The binder covers a mixed surface on a SnoaL-like domain-containing protein from Cercospora, where helices and loops frame a largely nonpolar patch of strand residues. The binder is a 64-residue minibinder with three helices.

Target sequence: MSDQESSERLANMKKTLQALVHAYNEWNYEATKATQAEDFTFETRPLSMGREPLNGEQFKDLFINFLAPSFKDFKIEAESIIHDPESLQSVLHGFFNILTPKDHPVRLEVVMLFKFNETGEKFVKVQEFFDSKVYLESTKAMQAAAKGEE

Starting binder sequence: SEKELKIALQFLETLQFFAALQYPDNPEAWKEFLKLFEKQEEKVKNGESAVENGKVLIDFIKKN

Folding the sequences together gives this model.
Amino acid sequence: MSDQESSERLANMKKTLQALVHAYNEWNYEATKATQAEDFTFETRPLSMGREPLNGEQFKDLFINFLAPSFKDFKIEAESIIHDPESLQSVLHGFFNILTPKDHPVRLEVVMLFKFNETGEKFVKVQEFFDSKVYLESTKAMQAAAKGEE
Amino acid sequence: SEKELKIALQFLETLQFFAALQYPDNPEAWKEFLKLFEKQEEKVKNGESAVENGKVLIDFIKKN
């Protein structure tokens, strides 16, 4: 791969990832979809959460019908981003800052793994690793309280 | 299909996650949510729309 080809991939990958972060911070599905390749897949990680990979239409359904109506505000706080144009992959480490409908703030640590198409202009795959401890402890505490246990 | 049903139920379970985030210190709201969740989950298992049954859960989360 030439130095110019590598530089063009890197510039595209940065632009595409910036567009996705901007789209998520506005919670804008159309802007999010604009970053996706036709064969796009979305994965929730870690694997122990038992989530099936989603195609683009299934991700749309999740985004519009389940996620968007479930919170007042959503912002990605990126702590670090690494781009590797040779492998067409990027990693974002950061936090999802969520405001619930009852104004309860939640800060959820995440690692997002991105795989791009050949030009770096579209995502072929996004994997979101969530802080499963926060999820599991919140669920266990709530389940125990519902049963009268701790 | 079995996979489509699994994904539909997975979408409902996402709402359970958001409910857990909102109710860390409200066990009564959580108990009511879980009863409603089980009811809506059975409806989806019986072929009803995950979107329509999900709206019931979302409305609960917004109001309670």

Binder helix 1 runs from target R51 and E52, past L62 and F66, to I98, V106 and L108. Helix 2 meets target M142, and helix 3 lies along target N65, F66, P69 and P101. Every structure and outcome here is a computed prediction, with no laboratory measurement behind it. Substitutions are always in the binder, and each mutant is built on and compared with the best design so far.

Q22->V + A50->L likely leaves complex formation unaffected. In helix 1, Q22 hydrogen-bonds to target T100 and the backbone of K102, whereas valine makes only nonpolar contact, with target T100 and H104. In helix 3, leucine reaches target F66, which alanine only grazes. The glutamine's hydrogen bonds may be dispensable, or the added packing may offset their loss. Neither substitution is kept.

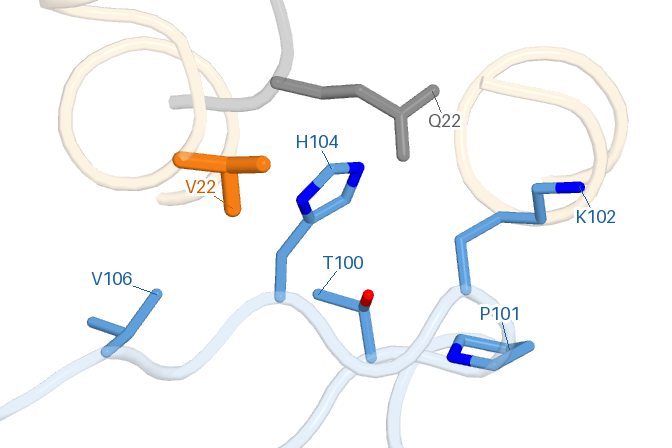
Q22->V beside target T100, K102 and H104, with the old side chain in gray, the new one in orange and target residues in blue. In every panel, a dashed line is a polar contact in that particular model; only those that persist from model to model count as bonds in the text.

If F11->N + N64->R is tested, it should come out ahead of the starting design. F11, in helix 1, spreads across target L54, Q58, D61, L62 and F66, while the smaller asparagine touches just L62 and F66. Binder T14 gains a hydrogen bond to target R51 as binder E13 loses its salt bridge to it. Position 64, in the terminal loop, hardly reaches target K102 in either form. A compact polar residue may suit the neighborhood of acidic target D61, though the two substitutions are not separated. Both are carried forward.

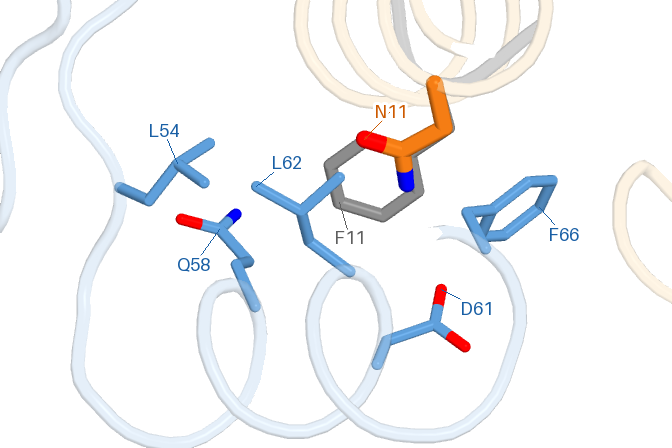
F11->N with target L54, Q58, D61, L62 and F66.

Here L15->E + I58->R sharply lowers predicted binding. In helix 1, position 15 trades contact with target F66 for a hydrogen bond to target S70. In helix 3, arginine keeps the isoleucine's contact with target P69 and bonds to the backbone of target N65. The new bonds probably cannot repay the cost of stripping water from two charges near a nonpolar surface.

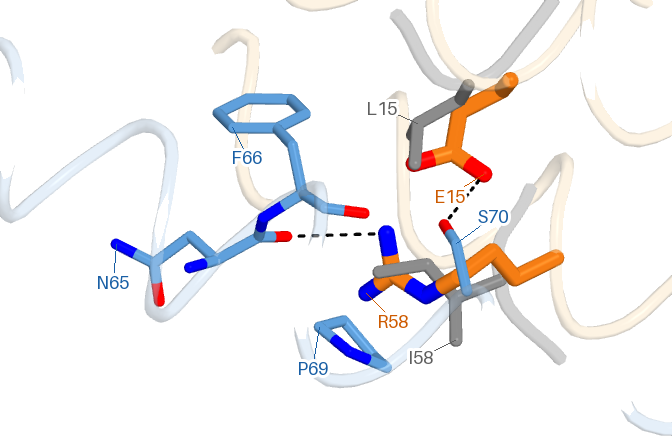
L15->E and I58->R with target N65, F66, P69 and S70.

The F18->E + I58->L variant is expected to be a weaker binder than the best design so far. F18, in helix 1, sits among target L67, S70, F71 and I98, and glutamate retains only S70 and F71. Leucine at 58 still meets target P69 and adds S70. The likelier cause is the carboxylate, placed in a mostly hydrophobic site with no positive partner.

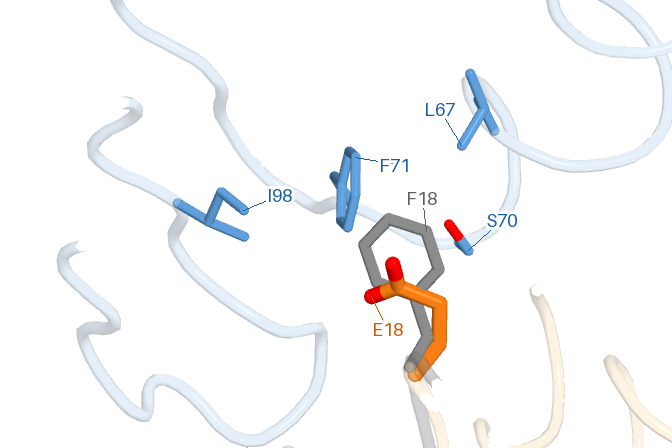
F18->E with target L67, S70, F71 and I98.

F18->Y + K31->L likely disfavors complex formation. Tyrosine keeps target L67, S70 and I98 but loses F71, and its hydroxyl finds no hydrogen bond across the interface. In helix 2, K31 gives up a salt bridge to target E149 for a leucine contact with target A146. Either the unpaired hydroxyl or the lost charge pair could be responsible.

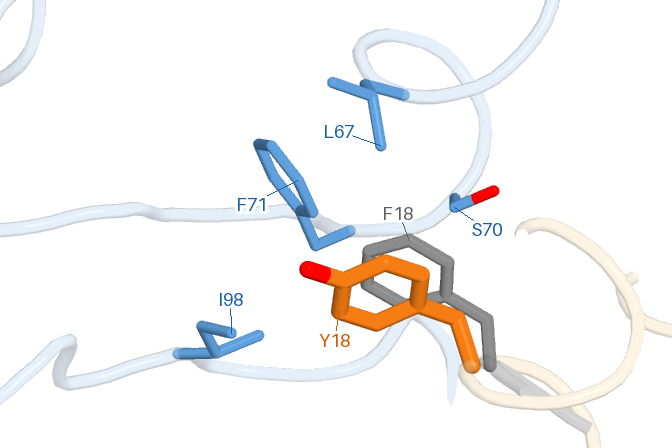
F18->Y with target L67, S70, F71 and I98.

If N11->Y + V51->T is tested, it should fall behind the best design so far. Tyrosine keeps target L62 and F66, adds D61 and bonds to the backbone of target Q58. In helix 3, V51 rests against target N65 and F66, but threonine holds only N65. Replacing a methyl with a hydroxyl may weaken the cover over that target ring, and renewed bulk at 11 may also contribute.

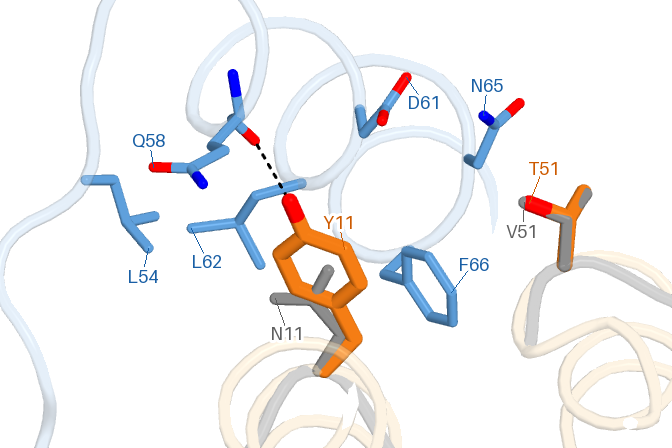
N11->Y and V51->T with target Q58, D61, L62, N65 and F66.

Here F18->L + L34->K keeps predicted binding steady. Of the target residues around F18, leucine holds only F71. In helix 2, L34 just brushes target Q143, and lysine has no stable partner. Leucine is tolerated despite its reduced reach, which suggests that nonpolar character matters more at 18 than the ring itself. The pair is not adopted.

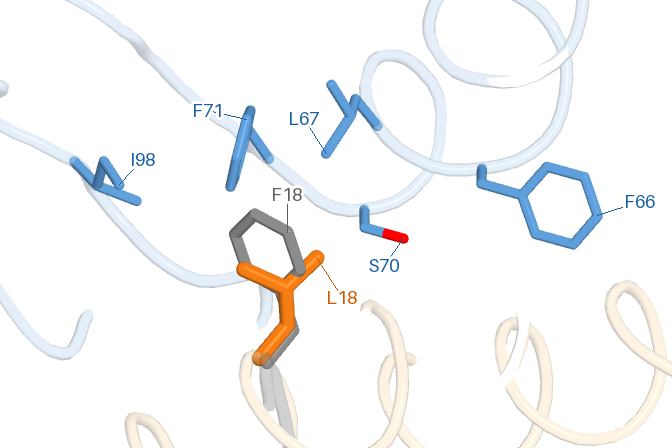
F18->L with target L67, S70, F71 and I98.

The F18->Q + A50->M variant is predicted to be a much weaker binder than the best design so far. Like glutamate, glutamine touches target S70 and F71 and loses L67 and I98. Methionine at 50 reaches target D61 and F66, while its binder neighbor V51 slips off F66. Even a neutral polar group seems ill suited to position 18, although the methionine may share the cost.

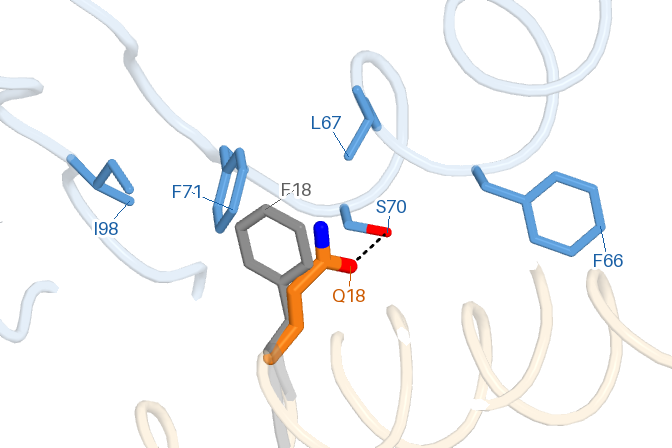
F18->Q with target L67, S70, F71 and I98.

L15->M + F17->Y likely disfavors complex formation. Methionine preserves the leucine's contact with target F66. F17, also in helix 1, lies between target L108 and Y135, whereas tyrosine leaves L108 and contacts V134 and Y135. Its hydroxyl may keep the ring away from the nonpolar strand surface, but its effect is not isolated.

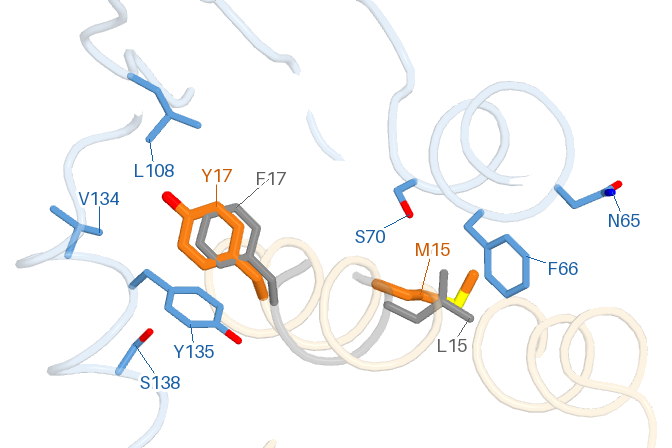
L15->M and F17->Y with target F66, L108, V134 and Y135.

If N11->V + T14->W is tested, it should come out level with the best design so far. Valine keeps target F66 but not L62. In helix 1, T14 bonds to target R51 and touches L62, while tryptophan extends instead to target T44, F130 and Y135. There is evidently room in the model for a large ring, and its packing may balance what is lost. Neither substitution is retained.

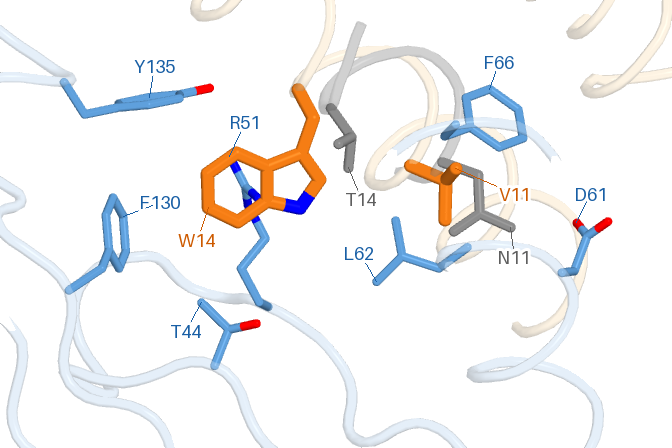
N11->V and T14->W with target T44, R51, L62, F66, F130 and Y135.

Here Q10->R + N11->I lowers predicted binding. Q10, in helix 1, lies against target R51 and E52 and bonds to the E52 backbone. Arginine bonds to the backbone of target G50 instead and brings its positive charge close to target R51. Isoleucine keeps the asparagine's contacts with target L62 and F66, so repulsion and the loss of E52 are the more plausible causes.

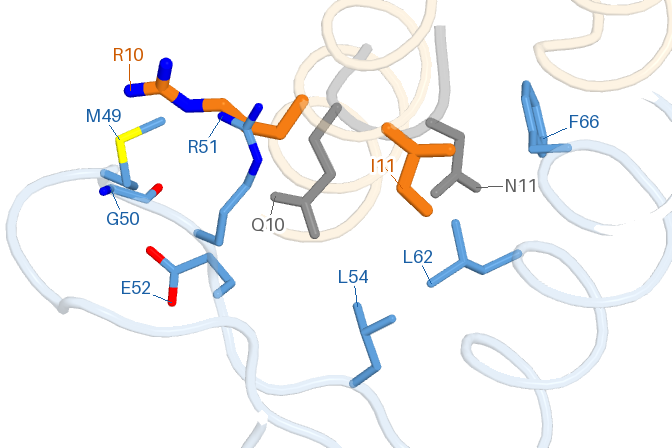
Q10->R and N11->I with target G50, R51, E52, L62 and F66.

The E13->K + P27->A variant is expected to bind no differently from the best design so far. In helix 1, E13 is only loosely near target R51 and Y135 at this stage, and lysine skims Y135. In helix 2, proline and alanine alike scarcely meet target M142. Such peripheral placement may explain why even a charge reversal is tolerated. The mutant is set aside.

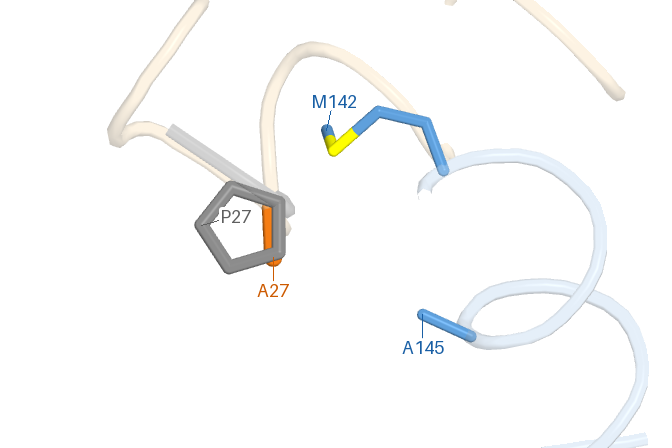
P27->A near target M142 and A145.

Q16->H + G54->T likely disfavors complex formation by a wide margin. In helix 1, Q16 only skirts target Y135 and Q143, while histidine settles against target T139. In helix 3, threonine presses on target F66, which glycine hardly touches. Binder L15 loses F66, and binder Q22 loses its bond to target T100. Crowding where glycine left space is possible, but the contacts do not clearly account for so large a drop.

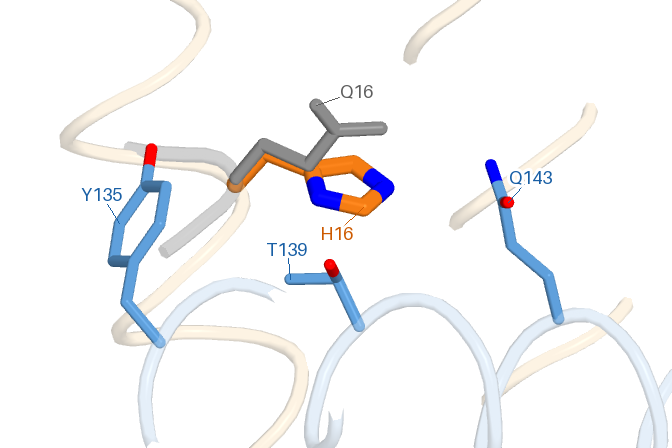
Q16->H with target Y135, T139 and Q143.

If N11->R + V51->T is tested, it should finish far behind the best design so far. Arginine keeps target L62 and F66, forms a salt bridge with D61 and bonds to the Q58 backbone. Threonine bonds to target D61 but again loses F66, and binder T14 loses target R51 and L62. The earlier tyrosine mutant also carries V51->T and suffers less, so arginine appears the poorer choice at 11 despite its salt bridge.

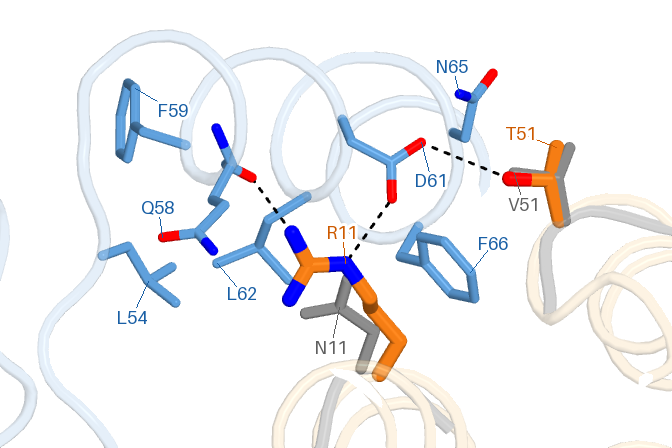
N11->R and V51->T with target Q58, D61, L62, N65 and F66.

Here F17->M + N26->Y keeps predicted binding steady. Methionine holds target Y135 but lets go of L108. Position 26, in the loop after helix 1, has no lasting contact as asparagine and reaches target H104 as tyrosine. A flexible nonpolar chain may be adequate at 17, or the new loop contact may compensate. Neither is carried forward.

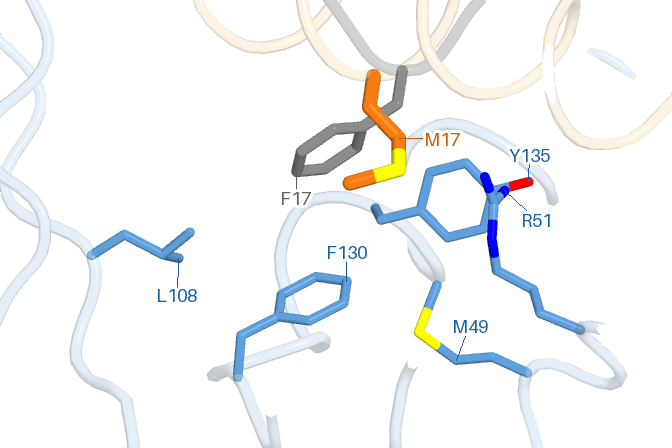
F17->M with target M49, L108, F130 and Y135.

The Q22->F + R64->N variant is predicted to be a stronger binder than the best design so far. Phenylalanine gives up the glutamine's hydrogen bonds to target T100 and K102 and nestles against target F71, T100 and V106. Position 64 returns to its original asparagine and remains marginal, near target K102. Binder N11 gains a hydrogen bond to target D61, and binder E13 regains its salt bridge to target R51. The ring plausibly extends the hydrophobic cluster farther than valine could, though the pair is not separated. This becomes the best design so far.

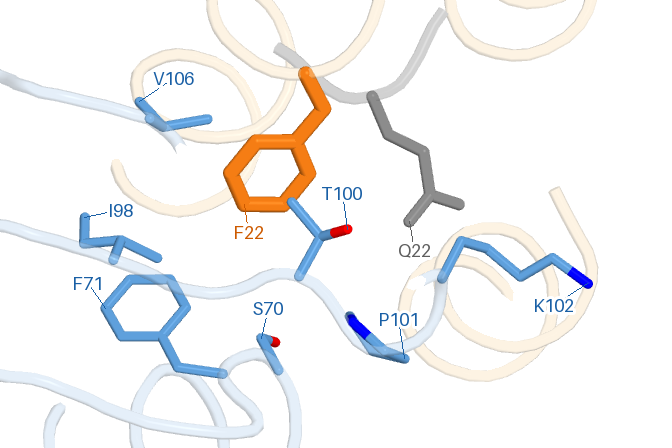
Q22->F with target F71, T100, K102 and V106.

L21->V + A50->E likely disfavors complex formation strongly. L21, in helix 1, now spans target V106, L108 and V134, but the shorter valine reaches only V106. Glutamate at 50 lies against target F66, which alanine only grazes. A gap over the strands and a charge against an aromatic ring could both be costly.

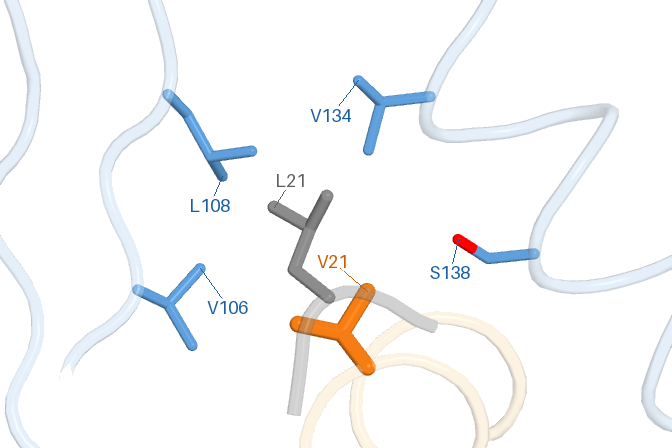
L21->V with target V106, L108 and V134.

If Q10->W + I58->H is tested, it should land well behind the best design so far. Tryptophan stays against target R51 and E52 but cannot reproduce the glutamine's bond to the E52 backbone, and binder K6 loses target G50 and E52. Histidine keeps the isoleucine's contacts with target F66 and P69 and bonds to S70 and the F66 backbone. As with arginine at 58, new polar bonds accompany a decline, which may reflect a nonpolar preference there, disruption around position 10, or both.

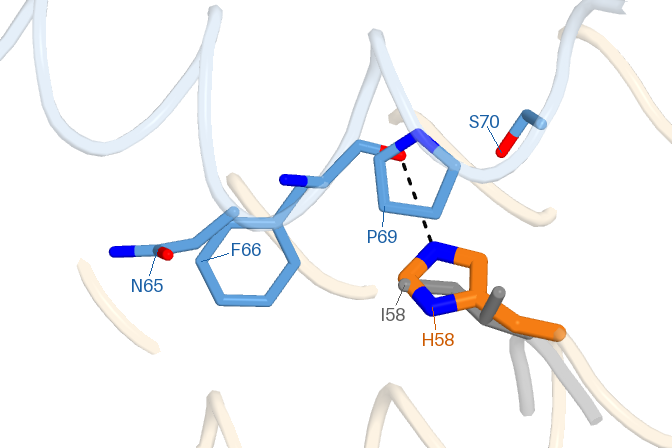
I58->H with target N65, F66, P69 and S70.

Here Q10->K + N11->V lowers predicted binding. Lysine loses target E52 and lies against G50 and R51, again putting like charges together. Valine keeps target L62 and F66 but cannot make the asparagine's hydrogen bond to target D61. Repulsion and the missing hydrogen bonds may each play a part.

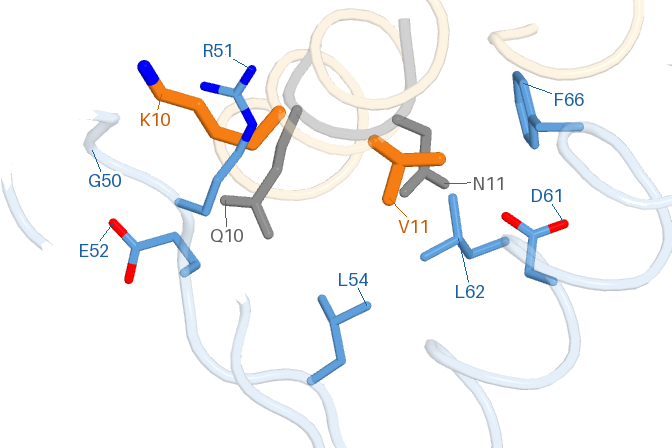
Q10->K and N11->V with target G50, R51, E52, D61, L62 and F66.

The best design overall carries F11->N + Q22->F, with position 64 back at asparagine. It is predicted to bind far better than the starting design, and its interface is modelled with confidence.

Final binder sequence: SEKELKIALQNLETLQFFAALFYPDNPEAWKEFLKLFEKQEEKVKNGESAVENGKVLIDFIKKN

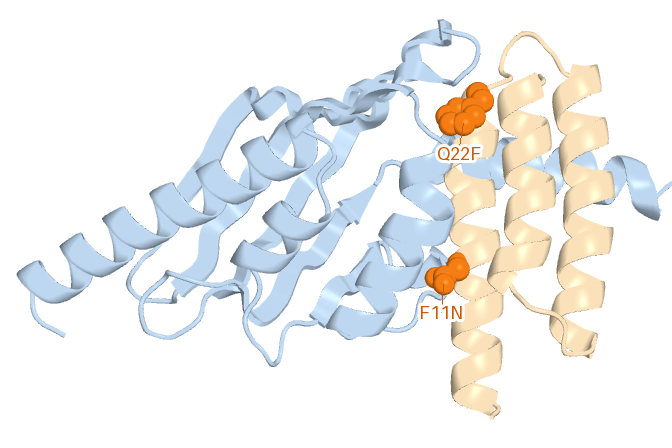
The whole final complex, with the target in pale blue, the binder in pale orange and the side chains that differ from the start as orange spheres.

Because substitutions come in pairs, preferences at single positions remain inferences. The predictions favor a hydrophobic cluster on helix 1, with binder F17, F18, L21 and F22 covering target F71, I98, V106, L108 and Y135. Leucine at 18 and methionine at 17 appear tolerable. Mutants with polar groups at 18, tyrosine at 17 or a shorter chain at 21 all fare worse.

Earlier in that helix, the predictions favor neutral polar side chains: binder Q10 bonding to the target E52 backbone, and a compact N11 beside target D61. Position 14 bonds to target R51 as threonine but also accommodates tryptophan. Around target F66 and P69, the favored arrangement is nonpolar binder L15, V51 and I58, with small residues at binder 50 and 54, although leucine at 50 is tolerated.

The features to avoid are positive charge at binder 10 near target R51, long or bulky side chains at 11, and charges placed against the nonpolar patches. On this target, an added hydrogen bond or salt bridge is not enough by itself to raise predicted binding.